# Designing a minibinder against the helical face of a minor tail protein

The site on this minor tail protein poses a problem of mixed chemistry. Its helices expose a long strip of methionine, valine and leucine side chains, with charged residues toward either end. A binder has to cover the nonpolar strip without stranding those charges, or its own, away from water and hydrogen-bond partners. Every structure here is computed, and every verdict on binding comes from a predicted score for the interface, not from a measurement.

Target sequence: MWPELFGMFGGIAGTGGLAVVMWQSVFRPKVPQITETEAVQKLSAAIREEIRKENAELRKRMEVVVTAVVGLVDLLDDLFPKITGLTDEERIALRHKINLAKLTT

Starting binder: SILAFLKALLVIVKALLLNVKTQLKEAKLVEEEPEPNPETTDNIKDLEKQIKAIKILIKVIKELYKLIEKKKKKNDDDDDDDDDDDDIDIDID

Structure prediction before any mutation:
Amino acid sequence: MWPELFGMFGGIAGTGGLAVVMWQSVFRPKVPQITETEAVQKLSAAIREEIRKENAELRKRMEVVVTAVVGLVDLLDDLFPKITGLTDEERIALRHKINLAKLTT
Amino acid sequence: SILAFLKALLVIVKALLLNVKTQLKEAKLVEEEPEPNPETTDNIKDLEKQIKAIKILIKVIKELYKLIEKKKKKNDDDDDDDDDDDDIDIDID
Repeated sequence: MWPELFGMFGGIAGTGGLAVVMWQSVFRPKVPQITETEAVQKLSAAIREEIRKENAELRKRMEVVVTAVVGLVDLLDDLFPKITGLTDEERIALRHKINLAKLTT
Repeated sequence: SILAFLKALLVIVKALLLNVKTQLKEAKLVEEEPEPNPETTDNIKDLEKQIKAIKILIKVIKELYKLIEKKKKKNDDDDDDDDDDDDIDIDID
């Protein structure tokens, strides 16, 4: 678990060169006045592109999560009728919760 | 046994919840930018939906475990989960 979390952050660190460039651009005031506007625009574009990349990676990981959640719902749907000894009231209440999870995803 | 299976499944689902909560934390760090991106807001909302769904599934698995265990023992009507869903708000309506 913990090493896998570091691996996830390691992908972000792998683009560390771009992050360093952006950090230096923000904290190092060495841009001439006219090129200051152009440098700010280029920095803003680079930040937006990095955010777009991070959002795309997050969405890809979220697709895995959605697949897992749908799989869990399907597993419970298949398992639930095979469980004996539940009262009708218990079955209705649990079925309702399973359906709620389906609708939430 | 079914109880062992449910217990293993619960461990896996709780690990999934932690992973998604970590993803939500990362997404919220991106949102702190001066110009919020609508895509970032949508990602946060989708992650919150998944967290809500996973919490419901954890509750179902716990209830199933308790009901099957009660059938075998005919006792134990306590809610004795340490890191459970006290925070979960299940909106039935």

The binder lays two helices, joined by a loop, along the site. Each variant is made from and compared with the reference, meaning the best design so far, and its edits are carried forward only if it replaces that reference.

## The middle of the strip and its polar edge

Asp46Glu leaves predicted binding about the same. In the binder's second helix, either acid rests against target Met62, and the extra methylene finds no new partner. A salt bridge appears between binder Glu35 and target Arg48 without evident benefit.

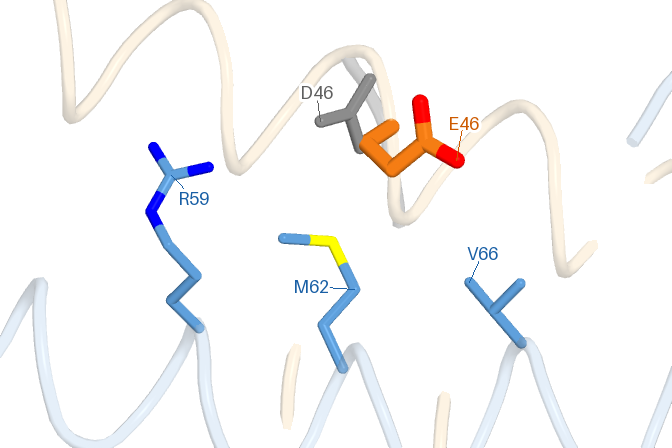
Asp46Glu beside target Arg59, Met62 and Val66, with the old side chain gray, the new one orange and target residues blue. Dashes in these pictures mark polar contacts in a single prediction; the description keeps to bonds found in a majority of the models.

Gln50Leu/Ala53Asp is level with the reference by the score. Further along the second helix, leucine keeps the glutamine's contacts with target Val65 and Val66. The aspartate touches target Ala101 and hydrogen-bonds to Thr104, where alanine only packed. Binder Val13, Ile56 and Leu57 lose some packing, so gains and losses may cancel.

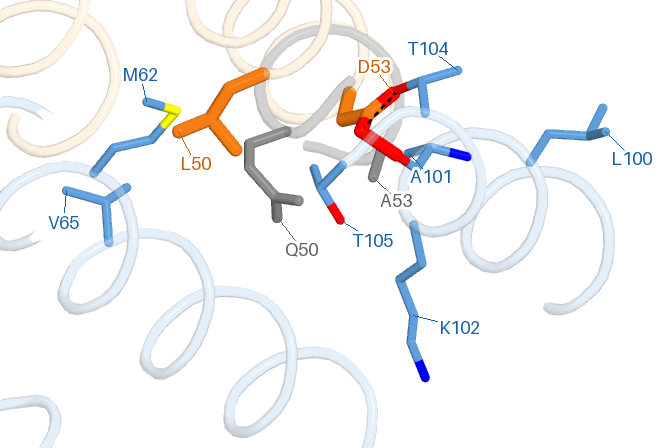
Gln50Leu/Ala53Asp among target residues including Met62, Val65, Ala101 and Thr104.

Glu26Leu/Ala27Tyr/Lys71Ser is predicted to bind worse. Leucine cannot keep the salt bridge from binder Glu26, late in the first helix, to target Arg61. At the other end of the site, serine hardly reaches target Gly85, which the lysine lay against. Binder Tyr27 improves on alanine's faint contact with target Leu58 and hydrogen-bonds to the backbone of target Glu54. The losses plausibly outweigh this, though no edit is tested alone.

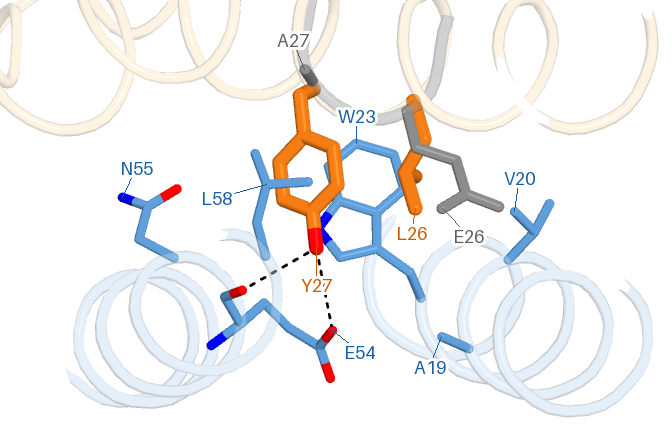
Glu26Leu/Ala27Tyr near target Ala19, Glu54 and Leu58, with the old binder laid onto the new pose.

Val20Phe makes no clear difference to the score. From the first helix, the ring extends valine's contact with target Val65 to Val66 and Val69. However, binder Leu9, Val13 and Gln50 give up contacts, which suggests that the added bulk mostly redistributes the packing.

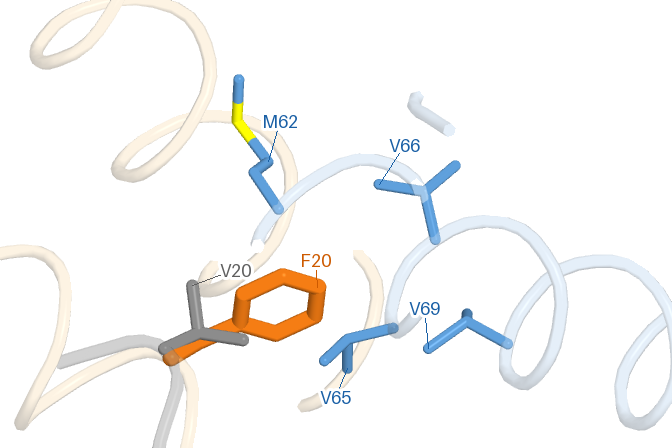
Val20Phe with target Met62, Val65, Val66 and Val69.

## The inner face of the second helix

Ile61Lys/Ile90Val is inferior by the score. Binder Ile61 sits against target Leu76, whereas the lysine finds no lasting partner, and the first helix loses contacts with target Leu72, Leu75 and Leu79. Position 90, in the binder's tail, has no stable contact either way. The likelier cause is therefore a charge placed against a leucine-rich surface.

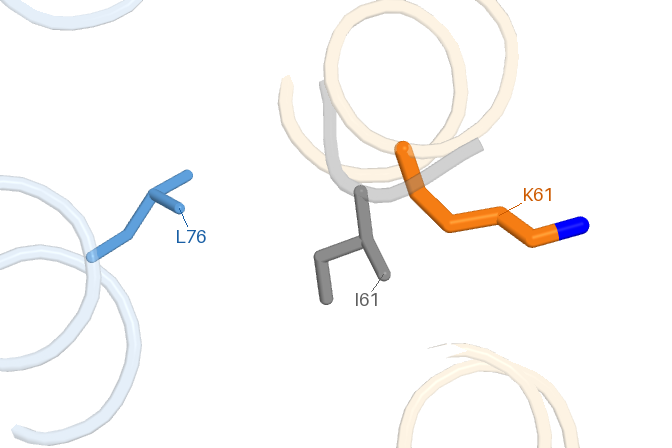
Ile61Lys next to target Leu76.

Ala27Gly/Ala53Met/Glu63Pro is predicted to bind far worse. In the reference, binder Ala27 grazes target Leu58, binder Ala53 meets target Thr104, and binder Glu63 lies on target Leu94 while pairing with Lys97. The variant cannot be placed reliably on the target, so there are no new contacts to interpret. Glycine and proline both tend to destabilize helices, a plausible explanation, but the methionine cannot be cleared.

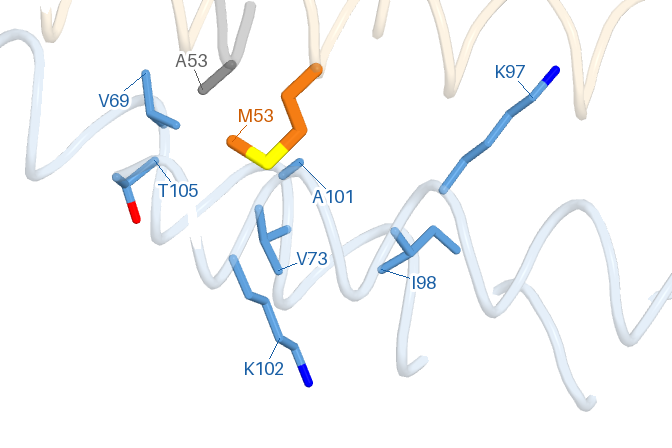
Ala53Met near target Val69, Val73, Ala101 and Thr105, with the variant laid onto the earlier design's pose.

## The flanks of both helices

Ile12Arg/Gln23Leu is superior by the score and becomes the reference. Both edits lie in the first helix. Binder Ile12 has no regular partner, but the longer arginine reaches target Phe6. Leucine, like the glutamine before it, rests on target Arg61 and may better suit that side chain's nonpolar stem. Binder Ala53 also picks up target Ala101. The credit cannot be divided between the edits.

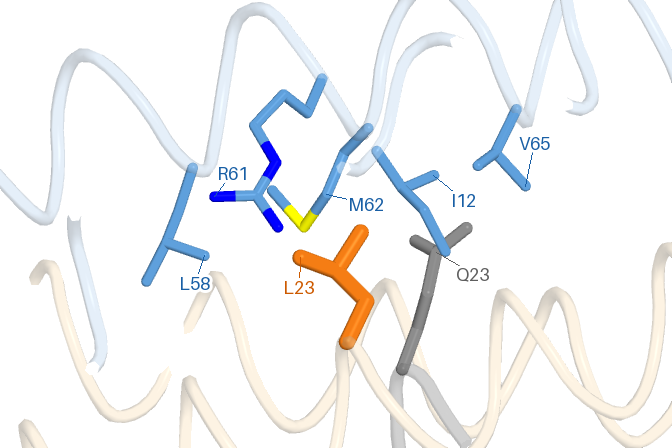
Gln23Leu with target Leu58, Arg61, Met62 and Val65.

Phe5Leu/Asn37Tyr/Asp46Leu is predicted to bind about as well as this new reference. Shrinking binder Phe5 keeps target Leu79 but gives up Trp2 and Leu75. In the binder's loop, tyrosine lies against target Arg52 and Asn55, where asparagine only brushed the latter. Binder Leu46 stays on target Met62 and trades a salt bridge with Arg59 for contact with Val66, while binder Thr40 loses its hydrogen bond to target Asn55. These exchanges appear to balance.

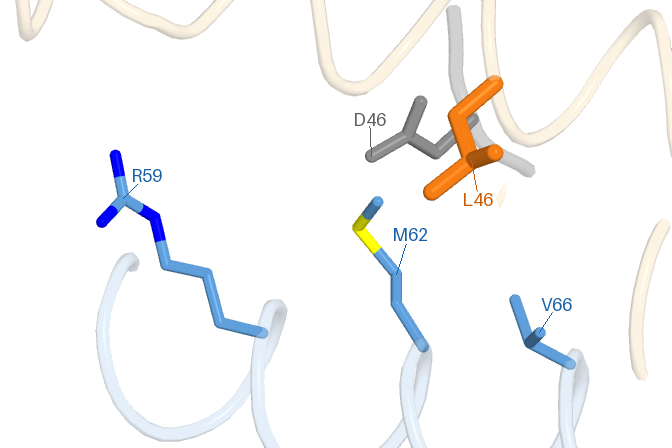
Asp46Leu beside target Arg59, Met62 and Val66.

With Ala53Arg, the score is essentially unchanged. Alanine touches target Ala101 and Thr104; arginine keeps Thr104, reaches Val69 and hydrogen-bonds to the Ala101 backbone. The position evidently has room for a long, charged side chain, but filling it brings no predicted advantage.

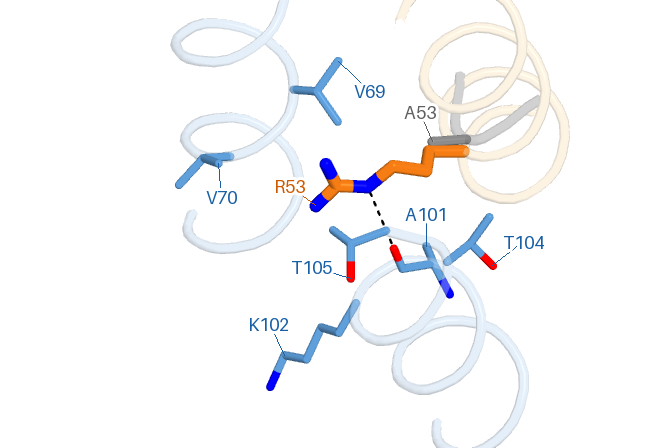
Ala53Arg among target Val69, Ala101, Thr104 and Thr105.

Ala27Arg/Val60Ile/Leu67Asn is far inferior by the score. The arginine settles on target Leu58, and the isoleucine adds target Leu76 to valine's contacts with Lys97 and Ile98. Late in the second helix, Asn67 keeps target Leu86 but loses Glu90, and binder Lys71 loses its salt bridge to that same glutamate. A polar amide against a leucine may be costly, although these modest contact changes do not fully explain so large a drop or single out one edit.

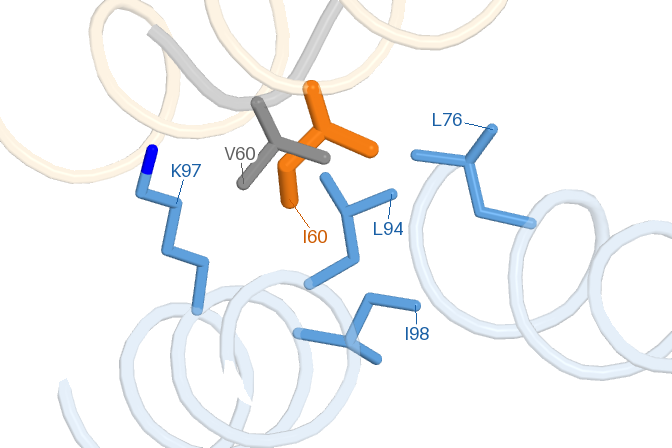
Val60Ile with target Leu76, Leu94, Lys97 and Ile98.

Lys52Leu has little effect on predicted binding. Either side chain reaches target Thr104 from the second helix, so that contact seems not to need a charge. A new salt bridge from binder Glu39 to target Arg59 brings no clear gain.

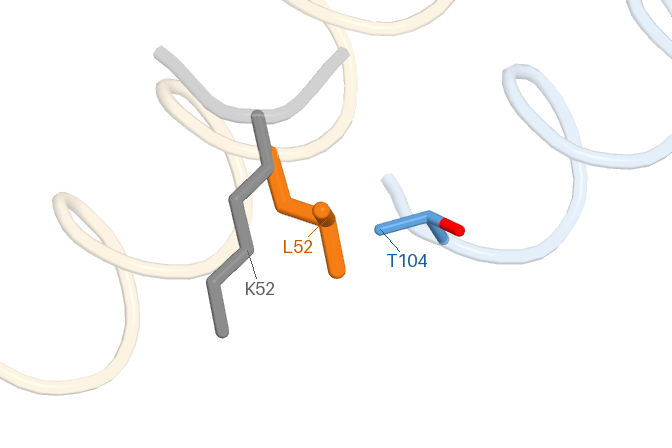
Lys52Leu next to target Thr104.

Leu23Tyr/Glu63Leu scores on a par with the reference. The tyrosine keeps target Arg61 and spreads onto Leu58 and Val65, while leucine takes over the glutamate's contact with target Leu94. Binder Ala53 loses target Ala101. As at binder position 20, a ring with wider reach does not yield a better prediction.

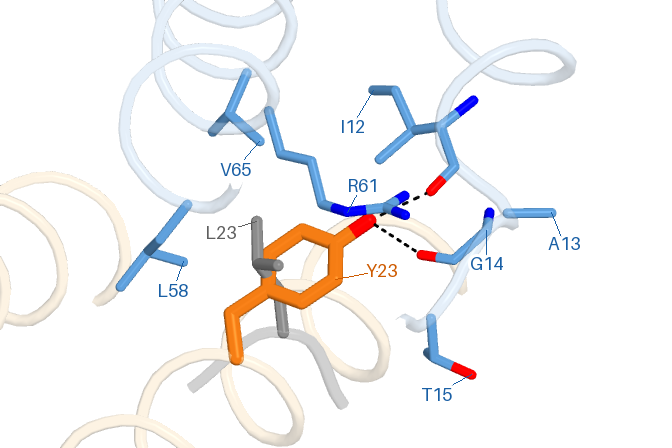
Leu23Tyr among target residues including Leu58, Arg61 and Val65.

## The target's leucine cluster

Leu9Tyr is predicted to bind better and is carried forward. In the first helix, the tyrosine retains leucine's packing on target Leu72 and Leu75, adds Leu76, and hydrogen-bonds to the backbone of Leu72 and Leu76. Binder Leu16 gains target Val69 and Leu72, although binder Ile2, Val13 and Gln50 lose contacts. Here the gain belongs to a single edit, probably because a broad ring with a polar tip can both cover leucines and engage nearby backbone.

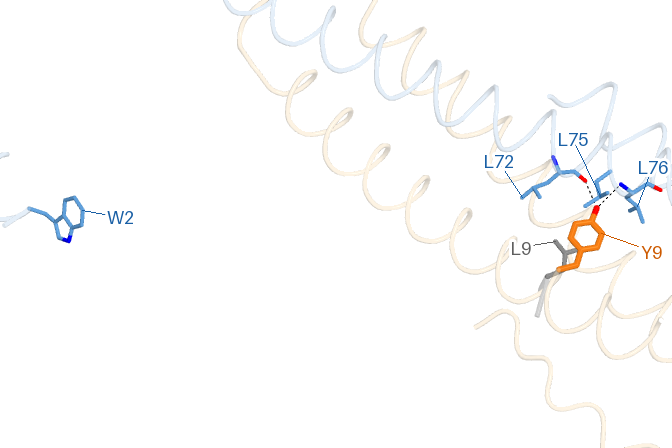
Leu9Tyr with target Trp2, Leu72, Leu75 and Leu76.

## The connecting loop and the periphery

Asn19Ala/Pro34Asp/Glu48Arg is about equal by the score to the reference, which now includes Tyr9. Binder positions 19 and 48 make no consistent target contact before or after. In the loop, aspartate just grazes target Ile51 and Asn55, where proline had no stable partner. Binder Glu35 slips off target Arg48 and Ile51 at no apparent cost.

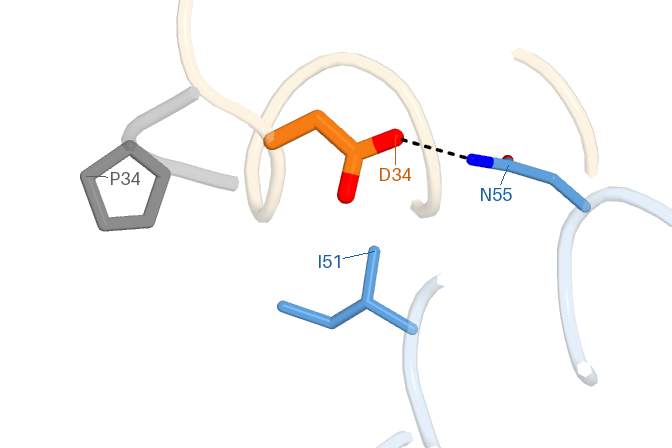
Pro34Asp near target Ile51 and Asn55, with the old binder laid onto the new pose.

Asn19Ala alone is predicted to bind much like the reference. Neither side chain holds a target contact from this first-helix position. Binder Glu35 loses target Ile51 and binder Asn43 loses target Leu58, suggesting that those contacts contribute little.

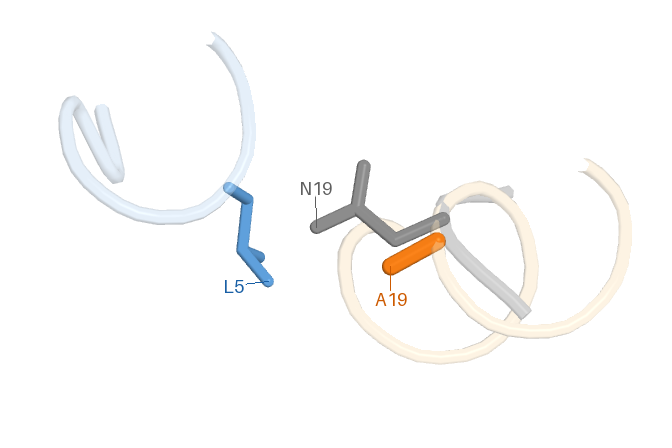
Asn19Ala near target Leu5, with the old binder superimposed on the new pose.

Lys14Phe leaves the score about where it was. Neither lysine nor phenylalanine engages the target from this part of the first helix, so the added nonpolar surface presumably has nothing to cover.

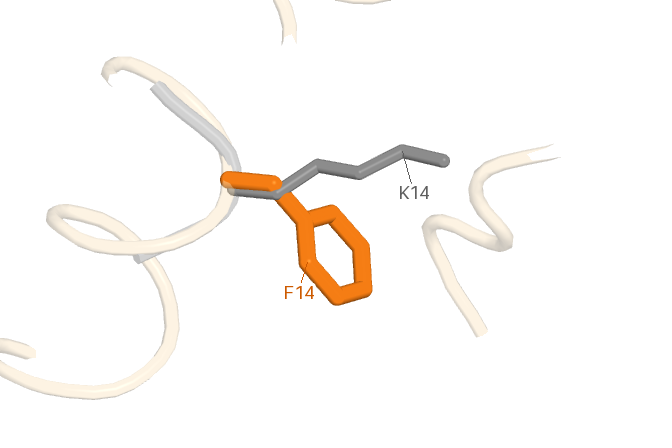
Lys14Phe with the old binder laid onto the new pose and no target residue close enough to draw.

## The central valines and the target's turn

Val13Gly/Gln50Leu/Val60Thr is superior by the score and becomes the reference. Binder Gln50 touches only target Val66, whereas leucine spans Val65, Val66 and Val69, a good chemical match. Position 13 of the binder remains in marginal contact with target Leu72, and the threonine keeps target Lys97 while releasing Leu76 and Ile98. Binder Ile2 gains target Leu79 and Ile83, and binder Leu6 also meets Leu79. Meanwhile binder Tyr9 loses its hydrogen bonds to the target backbone, and binder Leu16 leaves target Leu72.

Leu50 is a tempting explanation, but it brought no gain alongside Ala53Asp in an earlier background. Its value may depend on context, or the other edits may contribute by letting the helices resettle.

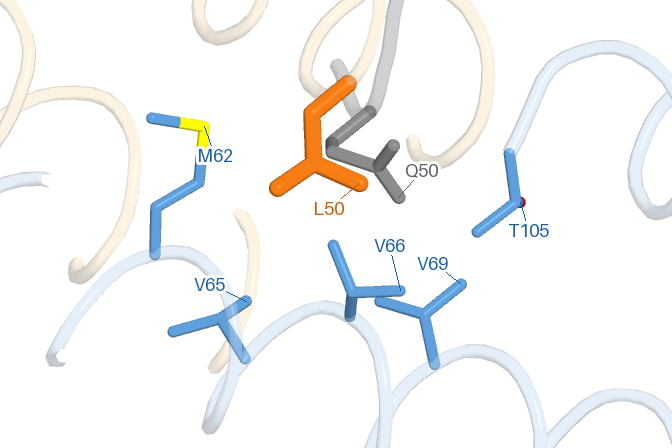
Gln50Leu with target Met62, Val65, Val66, Val69 and Thr105.

Asp42Gln/Ile68Thr is predicted to bind neither clearly better nor worse. Early in the second helix, both aspartate and glutamine only skim target Arg59. Near its other end, threonine loses most of isoleucine's contact with target Ile83. That may be tolerable because binder Ile2 and Leu64 also cover this residue in the reference.

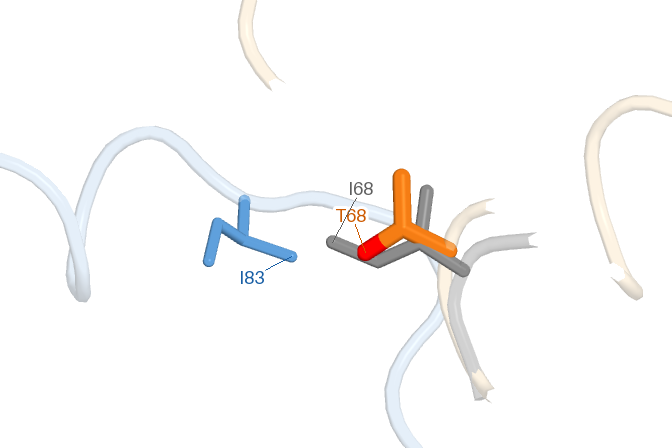
Ile68Thr next to target Ile83.

## The whole interface

The best design is the Val13Gly/Gln50Leu/Val60Thr variant, which also carries Ile12Arg/Gln23Leu and Leu9Tyr. It is predicted to bind far better than the start, and its interface is modelled with confidence.

Final binder: SILAFLKAYLVRGKALLLNVKTLLKEAKLVEEEPEPNPETTDNIKDLEKLIKAIKILIKTIKELYKLIEKKKKKNDDDDDDDDDDDDIDIDID

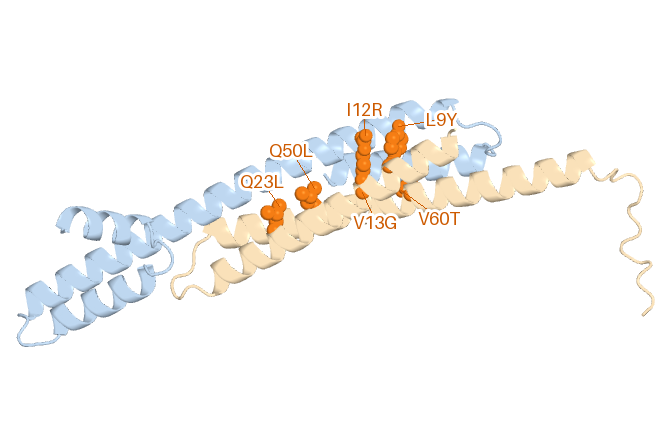
The final complex, with the target pale blue, the binder pale orange and side chains that differ from the start as orange spheres.

The predictions favor continuous nonpolar cover of the target from Met62 to Ile83. The binder's first helix supplies Ile2, Phe5, Leu6, Tyr9, Leu16 and Val20, and its second supplies Leu47, Leu50, Ile54, Leu57, Ile61 and Leu64. Tyrosine at position 9 has the clearest individual support, and its packing persists after its hydrogen bonds disappear. Binder Arg12 and Leu23 are supported only as a pair, and Gly13, Leu50 and Thr60 only as a group.

Around the strip, the favored design offers polar partners. Binder Glu26, Glu35, Asp46 and Glu63 pair with target Arg61, Arg48, Arg59 and Lys97, respectively, and binder Lys71 pairs with target Glu90. Binder Thr40 and Asn43 hydrogen-bond to target Asn55. Not all of these seem essential, since variants with leucine at binder position 46 or 63 hold their score.

The losing variants all combine edits, so their warnings are inferences. They argue against a charge at binder position 61, a polar replacement for Leu67, proline within the second helix, and removing Glu26 and Lys71 together. Extra bulk at binder positions 20, 23 and 53 can widen contact without improving predicted binding, so a larger side chain should be judged by what happens across the whole interface.